# Reading a nanobody interface on ApaG, one substitution at a time

The target is the protein ApaG from Pseudomonadota, and the binder is a nanobody; each chain is numbered sequentially from its first residue.

Target sequence: MSAGVRVEVHVKPEYAEVHSDPGNRRYLFIYHVSIYNAGTVSVQLLSRYWQISDADGRVEEVQGDGVVGQQPVIAAGQAFYYHSFCVLETPVGCMQGSYRMSRPDDGEVFDVPIAAFTLAVPGSLN

Starting binder sequence, the first template: DVQLQESGGGLVQAGGSLRLSCAASGSIDYLFVMGWWRQAPGKEREFVARIDLFGEIELADSVKGRFTISIDSAENTLALQMNRLKPEDTAVYYCFAHSQEDYWGQGTQVTVSS

In silico complex, binder last:
Amino acid sequence: MSAGVRVEVHVKPEYAEVHSDPGNRRYLFIYHVSIYNAGTVSVQLLSRYWQISDADGRVEEVQGDGVVGQQPVIAAGQAFYYHSFCVLETPVGCMQGSYRMSRPDDGEVFDVPIAAFTLAVPGSLN
Amino acid sequence: DVQLQESGGGLVQAGGSLRLSCAASGSIDYLFVMGWWRQAPGKEREFVARIDLFGEIELADSVKGRFTISIDSAENTLALQMNRLKPEDTAVYYCFAHSQEDYWGQGTQVTVSS
Repeated sequence: MSAGVRVEVHVKPEYAEVHSDPGNRRYLFIYHVSIYNAGTVSVQLLSRYWQISDADGRVEEVQGDGVVGQQPVIAAGQAFYYHSFCVLETPVGCMQGSYRMSRPDDGEVFDVPIAAFTLAVPGSLN
Repeated sequence: DVQLQESGGGLVQAGGSLRLSCAASGSIDYLFVMGWWRQAPGKEREFVARIDLFGEIELADSVKGRFTISIDSAENTLALQMNRLKPEDTAVYYCFAHSQEDYWGQGTQVTVSS
């Protein structure tokens, strides 16, 4: 555990019905991310990793620098918000992953887990 | 893969206008976000403007009221209309596209003389 680091990640998904096309197995979701630095030192987001699974058992992995082109430095007691998108071929799926971050003052690198959350078209989990 | 090609950069006097374009080509499945970033000499790359697939626009505070971002989905072309240009707008402007992967253009130089 890196000294002075405590990062809390919260994700709120939503289904984007207008831009989805279920007849062609296209289910678009928005996921809103809040990254709160509850620690005592600044942290910088370097890269993201996502594991995306659907109801047919397909798994896709995503790895890339930043989040939507950004590598924010988040000061102690501050939060960074962004949103992005995920397309599934099924009305239900799951995302989980991690952010690779650093402490800018000494360059120490560490991972922050992102707990699994469900992507679901409203009513599909009845 | 997606390829991004910028155009429209050049030299302009302060107070003038330029229109940048970015053409997207290749395997274009889902471009969730397109936008513009810029980098001035000796500075880190900074956000300028973006538009998502819903048409929601975000502009950096430093360019609000002066720059307009738009997309022509029929041409897969992103545009940045830059008005009332200032010397501090001088930079290389990069086109950016976000899908599952991120793509960057090679950049186009904008120089604003005083």

All the structures and all the effects on binding described here were computed by a structure prediction model; none was measured in a laboratory.

## 1. D102N

I'd be much obliged if you could tell me whether D102N, in the binder's CDR3, improves its affinity for the target. No, predicted affinity drops, and by a large margin. In the template, the binder's Asp102 forms a salt bridge with the target's Arg48. Asn102 is close in size but carries no charge, and the model finds no settled position for it. The likely reason is that lost charge: an amide cannot replace the salt bridge. The template stays as it was.

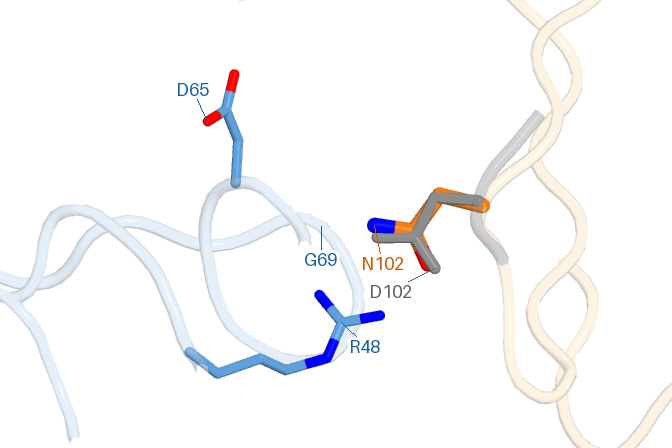
D102N in close-up, with the old side chain in gray, the new one in orange and the target's Arg48, Asp65 and Gly69 in blue. Only one of the repeated predictions is pictured each time, with dashes for its possible hydrogen bonds; the text goes by what most predictions agree on, which may be fewer bonds.

## 2. Y30D + F32I + F54I

Is the Y30D + F32I + F54I variant, with two changes in CDR1 and one in CDR2, predicted to be the better binder here? No, it is predicted to be far worse. The binder's Tyr30 lay against the target's Arg26 and Val87, while Asp30 holds no steady contact. Ile32 keeps Phe85 of the target but loses Val87. Ile54 keeps His19 and Phe85 but loses Leu28 and Ile30. The binder's Asp52 gains a hydrogen bond to the target's His83, which evidently does not rescue the design. Lost packing may explain the drop, though the trial cannot divide the blame among three substitutions. The template is unchanged.

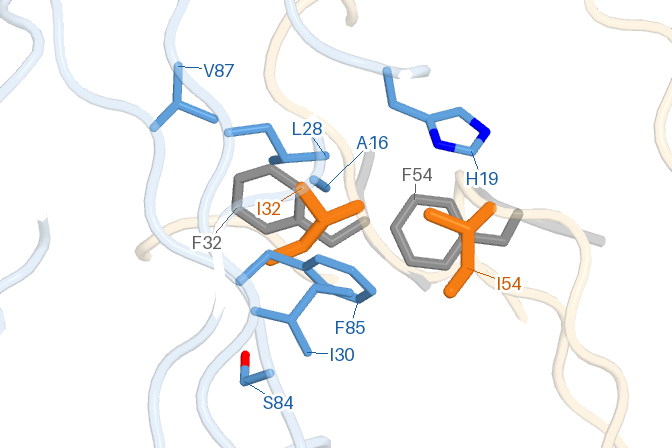
F32I and F54I in close-up, near the target's Leu28, Ile30, Phe85 and Val87.

## 3. F54V

Judge the F54V variant, a single substitution in CDR2: does binding to the target drop? No, predicted binding climbs, plainly. Yet Val54 touches less than Phe54 did, keeping the target's His19 and Phe85 and giving up Leu28 and Ile30. Next to it, the binder's Leu53 loses His19, while Asp52 gains a hydrogen bond to His83. That same bond appeared in the failed trial 2, so it is not enough to explain the gain, and the contacts offer no clear reason. F54V is carried forward into the template.

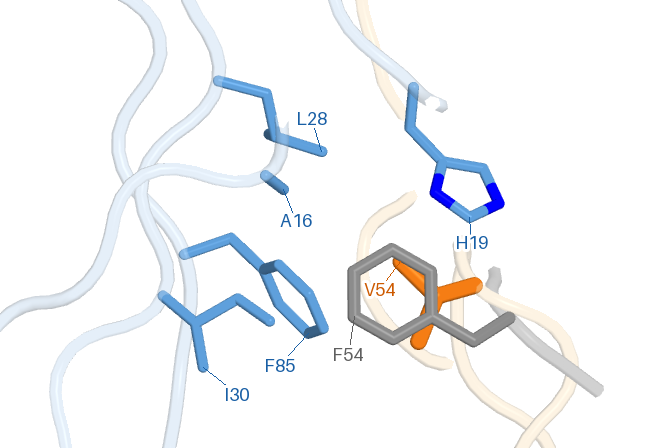
F54V in close-up, with the target's His19, Leu28, Ile30 and Phe85.

## 4. L53Y

Next door in CDR2, does L53Y leave binding intact? No, it is predicted to impair binding, plainly though not drastically. The template's Leu53 rests on the target's Leu28. Tyr53 keeps that contact and adds Phe85, and the binder's Gln100 gains contact with the target's Glu60. On paper the interface has grown, so the listed contacts do not explain the loss. It is a useful warning that more contact need not mean better predicted binding. Leu53 stays in the template.

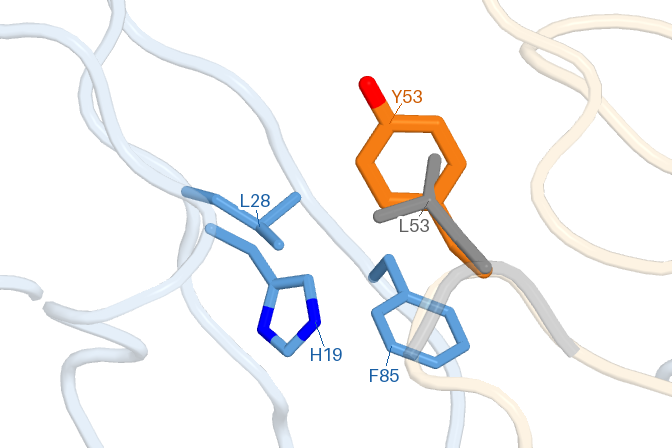
L53Y in close-up, with the target's His19, Leu28 and Phe85.

## 5. F96Q

Is binding to the target preserved, improved, or reduced following F96Q, in CDR3? Reduced, and by a large margin in the prediction. Phe96 of the binder lies against the target's Val68 and Gly69, in a loop. Gln96 is given no reliable placement there. A plausible reading is that a polar, flexible amide is a poor replacement for a broad aromatic ring against this surface. Phe96 remains.

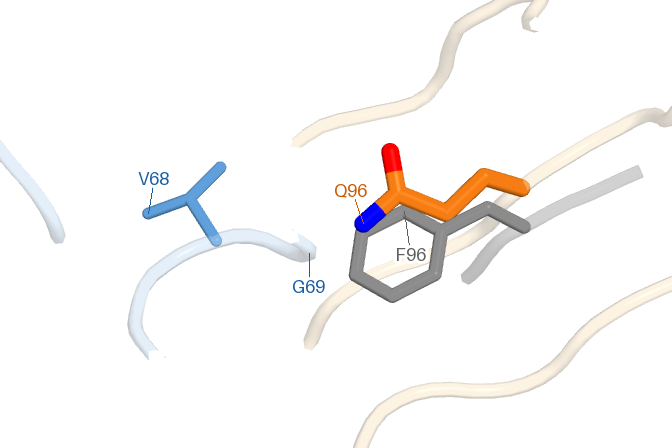
F96Q in close-up, with the target's Val68 and Gly69.

## 6. F32Y + E101N

I'd be glad to hear whether F32Y + E101N, one change in CDR1 and one in CDR3, improves the affinity of this binder for the target. No, predicted affinity is about steady. Tyr32 keeps Phe32's packing on the target's Phe85 and Val87, and its side chain adds a hydrogen bond to the backbone of Val87. Glu101 only grazed the target's Arg48; Asn101 does the same and also brushes Gln63. Why the added bond brings no overall gain is not visible in the contacts. Neither substitution is carried forward.

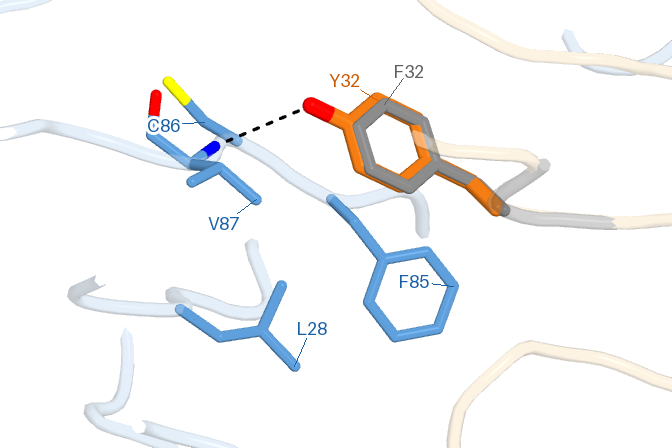
F32Y in close-up, with the target's Leu28, Phe85, Cys86 and Val87.

## 7. L53S + D102F

Is the L53S + D102F variant, changed in CDR2 and CDR3, predicted to be the better binder? No, it is predicted to be far worse. Leu53 had packed on the target's Leu28, and Asp102 had held its salt bridge with Arg48. The model places neither Ser53 nor Phe102 with any confidence. Phe102 has no charge to offer Arg48, which probably contributes, as D102N alone was also costly. The share due to Ser53 cannot be separated. The template still has Leu53 and Asp102.

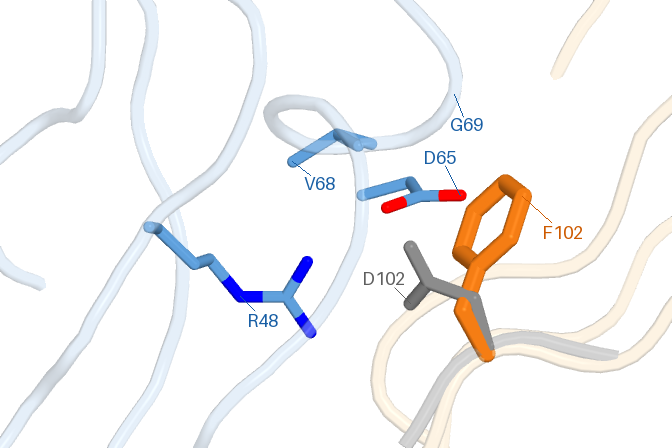
D102F in close-up, the variant laid onto the earlier design's pose, with the target's Arg48, Asp65, Val68 and Gly69.

## 8. Y30S + F32Y + L53V

Judge the Y30S + F32Y + L53V variant, with two substitutions in CDR1 and one in CDR2: does binding to the target drop? No, it is predicted to climb, plainly. Ser30 gives up Tyr30's contacts with the target's Arg26 and Val87. Tyr32 packs on Phe85, Cys86 and Val87, and its side chain hydrogen-bonds to the backbone of Val87. Val53 keeps Leu28 and adds Phe85. Asp52 loses its bond to His83. The better-fitted Tyr32 and Val53 may outweigh what is lost, but no single change can claim the credit. All three enter the template, beside Val54.

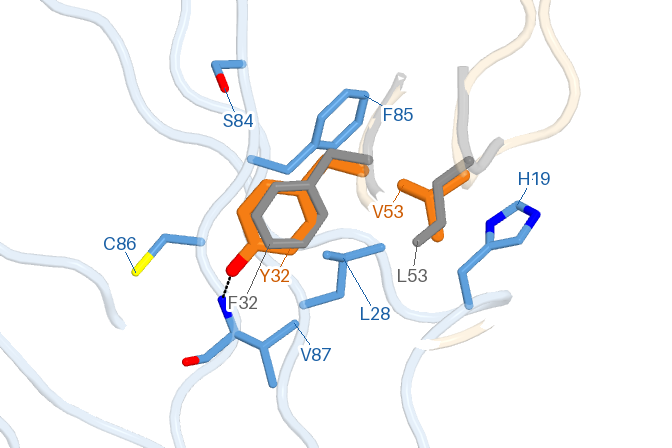
F32Y and L53V in close-up, with the target's Leu28, Phe85, Cys86 and Val87.

## 9. Y32R

With Tyr32 now in the template's CDR1, does Y32R leave binding intact? No, it is predicted to impair binding severely. Tyr32 had its ring against the target's Phe85, Cys86 and Val87 and a hydrogen bond to Val87's backbone. The model finds no dependable position for Arg32. A charged, non-aromatic chain probably suits this largely nonpolar patch badly. Tyr32 stays.

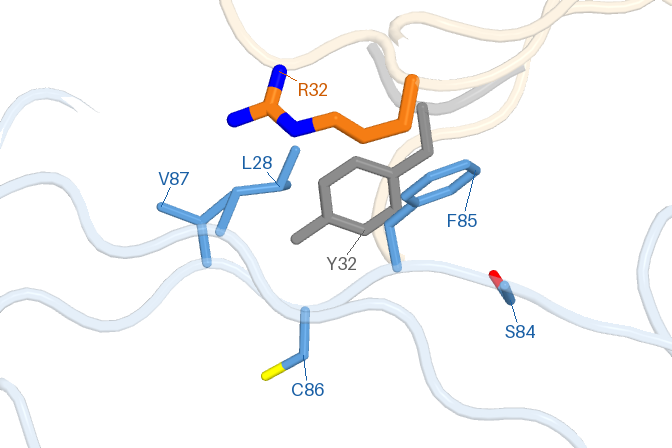
Y32R in close-up, with the target's Leu28, Phe85, Cys86 and Val87.

## 10. V54Y

Is binding to the target preserved, improved, or reduced following V54Y, in CDR2? Reduced, with a large predicted drop. Tyr54 reaches more of the target than Val54 did, adding Ala16 and Ile30 to His19 and Phe85. Its neighbours shift, however. The binder's Tyr32 loses both its packing on Val87 and its bond to that residue's backbone, turning to Leu28 instead. Val53 loses Leu28 but gains a backbone hydrogen bond to His19, and Asp52 regains its bond to His83. The larger side chain may be disturbing Tyr32's place. Val54 stays.

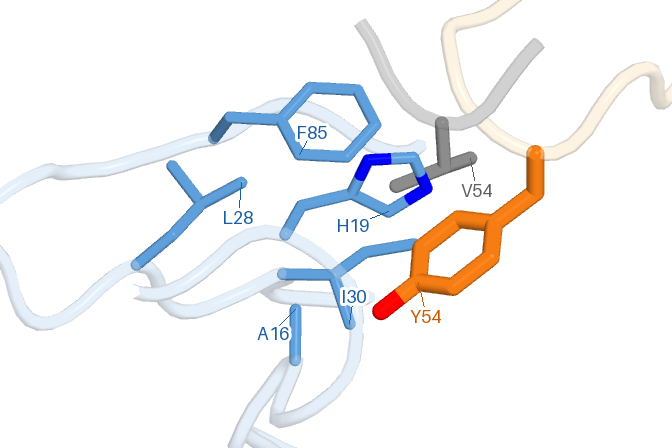
V54Y in close-up, with the target's Ala16, His19, Ile30 and Phe85.

## 11. D52R

Could you tell me whether D52R, also in CDR2, improves the affinity of this binder for the target? No, predicted affinity drops sharply. The template's Asp52 packs on the target's Phe85. Arg52 is much longer and reverses the charge, and the model cannot place it reliably. That change in size and charge is the likely trouble. Asp52 stays.

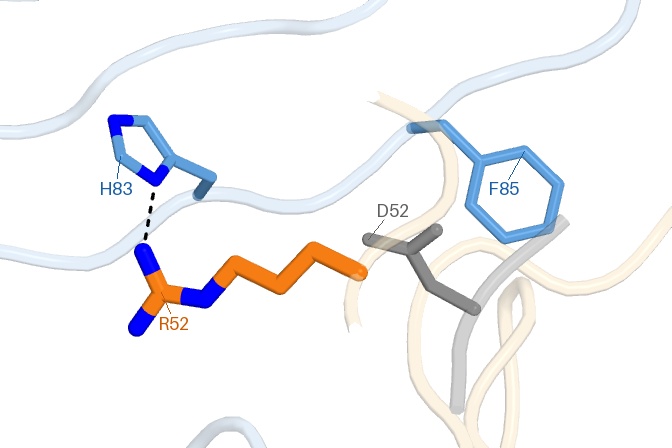
D52R in close-up, with the target's His83 and Phe85.

## 12. Q100R + E101N

Is the Q100R + E101N variant, two neighbouring changes in CDR3, predicted to be the better binder? Yes, it is predicted to be plainly better. Gln100 packed on the target's Val62 and made a backbone hydrogen bond to Arg48. Arg100 keeps both and adds packing on Ile52 and Glu60, a salt bridge with Glu60 and a side-chain hydrogen bond to the backbone of Val87. Asn101 still only brushes the target, at Arg48 and Gln63, and the binder's Trp37 gains Gln70. The new charge pairing with Glu60 is a reasonable explanation, though the two substitutions were not separated. Both join the template.

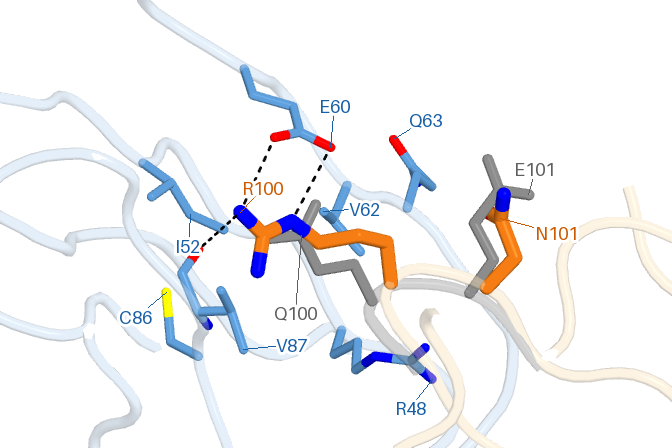
Q100R and E101N in close-up, with the target's Arg48, Glu60, Val62, Gln63 and Val87.

## 13. V54P + R100M

Judge the V54P + R100M variant, changed in CDR2 and CDR3: does binding to the target drop? Yes, the predicted drop is large. In the template, Val54 packs on the target's His19 and Phe85 and makes a backbone hydrogen bond to His19; Pro54 keeps only the packing. Met100 merely skims Arg48, Glu60 and Val62, without Arg100's salt bridge or hydrogen bonds. Nearby, the binder's Tyr32 trades Cys86 for Leu28, and Val53 loses Phe85. Methionine's lack of charge probably matters, but Pro54 may share the blame. Val54 and Arg100 stay.

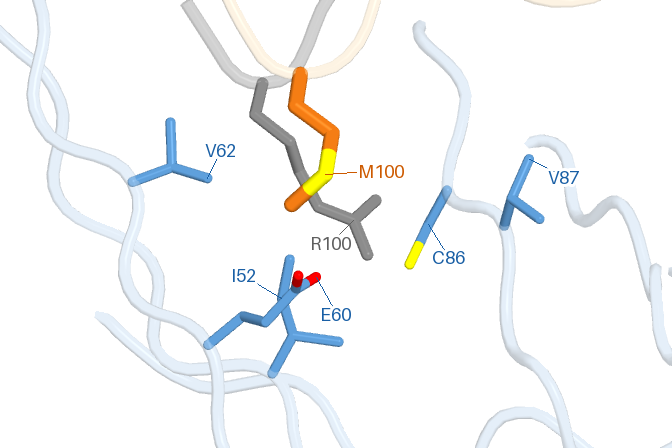
R100M in close-up, with the target's Ile52, Glu60, Val62 and Val87.

## 14. Y32F + V54L

Does Y32F + V54L, one change in CDR1 and one in CDR2, leave binding intact? No, it is predicted to impair binding, plainly. Phe32 keeps the target's Phe85, Cys86 and Val87 and adds Leu28, but without a hydroxyl it loses the bond to Val87's backbone. Leu54 still packs on His19 and Phe85, without Val54's backbone bond to His19. The binder's Val53 loses Leu28, and Arg100 loses Ile52 and Val62. The missing hydroxyl may be part of the cause; the pairing leaves its share unknown. The template is unchanged.

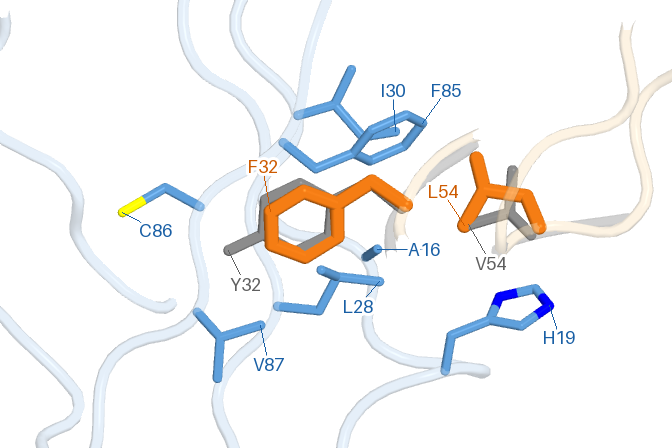
Y32F and V54L in close-up, with the target's His19, Leu28, Phe85 and Val87.

## 15. Y32G + F96Y

Is binding to the target preserved, improved, or reduced following Y32G + F96Y, in CDR1 and CDR3? Reduced, and heavily, in the prediction. Gly32 has no side chain to pack and just grazes the target's Phe85. Tyr96 keeps Val68 and Gly69 and adds a side-chain hydrogen bond to Gly69's backbone. The binder's Asp29 and Asp52 gain bonds to Arg26 and His83, while Val33 loses Val68. The empty space at position 32 is the likelier cause, but Tyr96 is not cleared. Tyr32 and Phe96 stay.

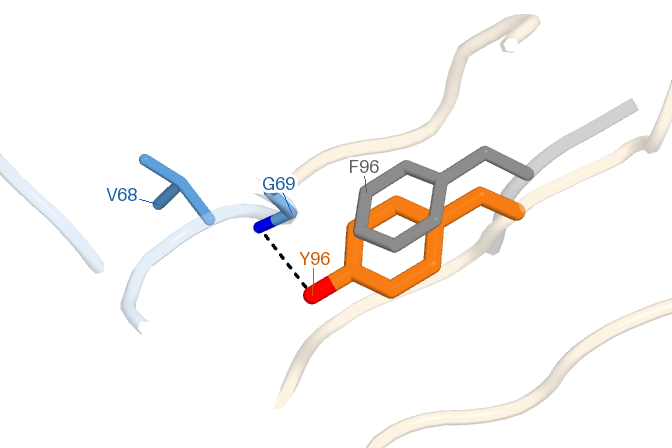
F96Y in close-up, with the target's Val68 and Gly69.

## 16. Y32K

Would Y32K, in CDR1, improve the affinity of this binder for the target? No, predicted affinity falls steeply. Lys32 finds no settled position where Tyr32 had packed on the target's Phe85, Cys86 and Val87 and bonded to Val87's backbone. As with Arg32, a flexible charged chain seems a poor stand-in for an aromatic ring here. The template keeps Tyr32.

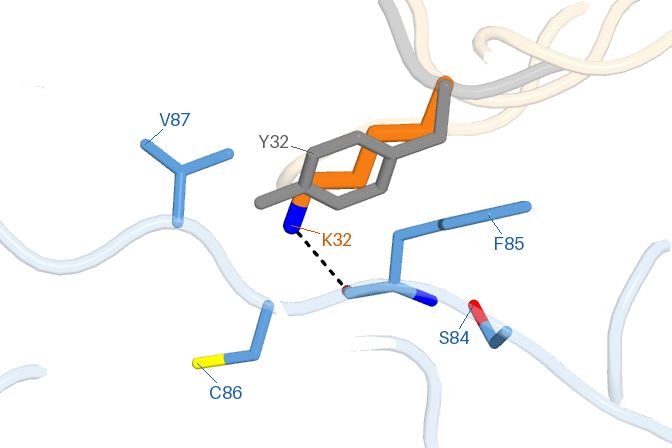
Y32K in close-up, with the target's Phe85, Cys86 and Val87.

## What this target asks of a binder

The overall best is the template set in trial 12, carrying Y30S + F32Y + L53V + F54V + Q100R + E101N. It is predicted to bind far better than the starting design.

Final binder sequence: DVQLQESGGGLVQAGGSLRLSCAASGSIDSLYVMGWWRQAPGKEREFVARIDVVGEIELADSVKGRFTISIDSAENTLALQMNRLKPEDTAVYYCFAHSRNDYWGQGTQVTVSS

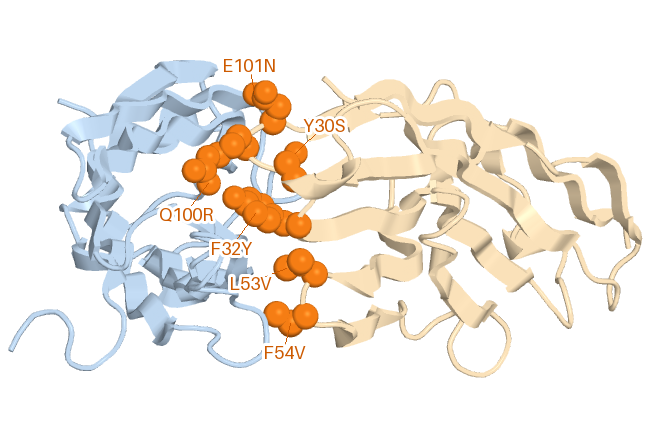
The whole final complex, with the target in pale blue, the binder in pale orange and the side chains that differ from the start as orange spheres.

The predictions favor an aromatic residue at binder position 32, against the target's Phe85, Cys86 and Val87. Tyrosine, which also bonds to Val87's backbone, is the best supported; arginine and lysine each failed alone.

In CDR2, they favor compact valine at 54, beside His19 and Phe85. Phenylalanine was weaker there and tyrosine much weaker. Valine at 53 belongs to a successful trio, while tyrosine at 53 did worse than leucine. Asp52 is best kept, and certainly not exchanged for arginine.

In CDR3, they favor Phe96 on Val68 and Gly69, where glutamine fails, and a negative charge at 102 to meet Arg48. Arginine at 100, facing Glu60, looks valuable, though it arrived together with Asn101. Binder residues Val33, Trp37 and His98 also touch the target, but no trial changed them.

What to avoid, then, is losing the charge at 102, putting a charged chain at 32, or adding bulk at 54 merely to gain contacts.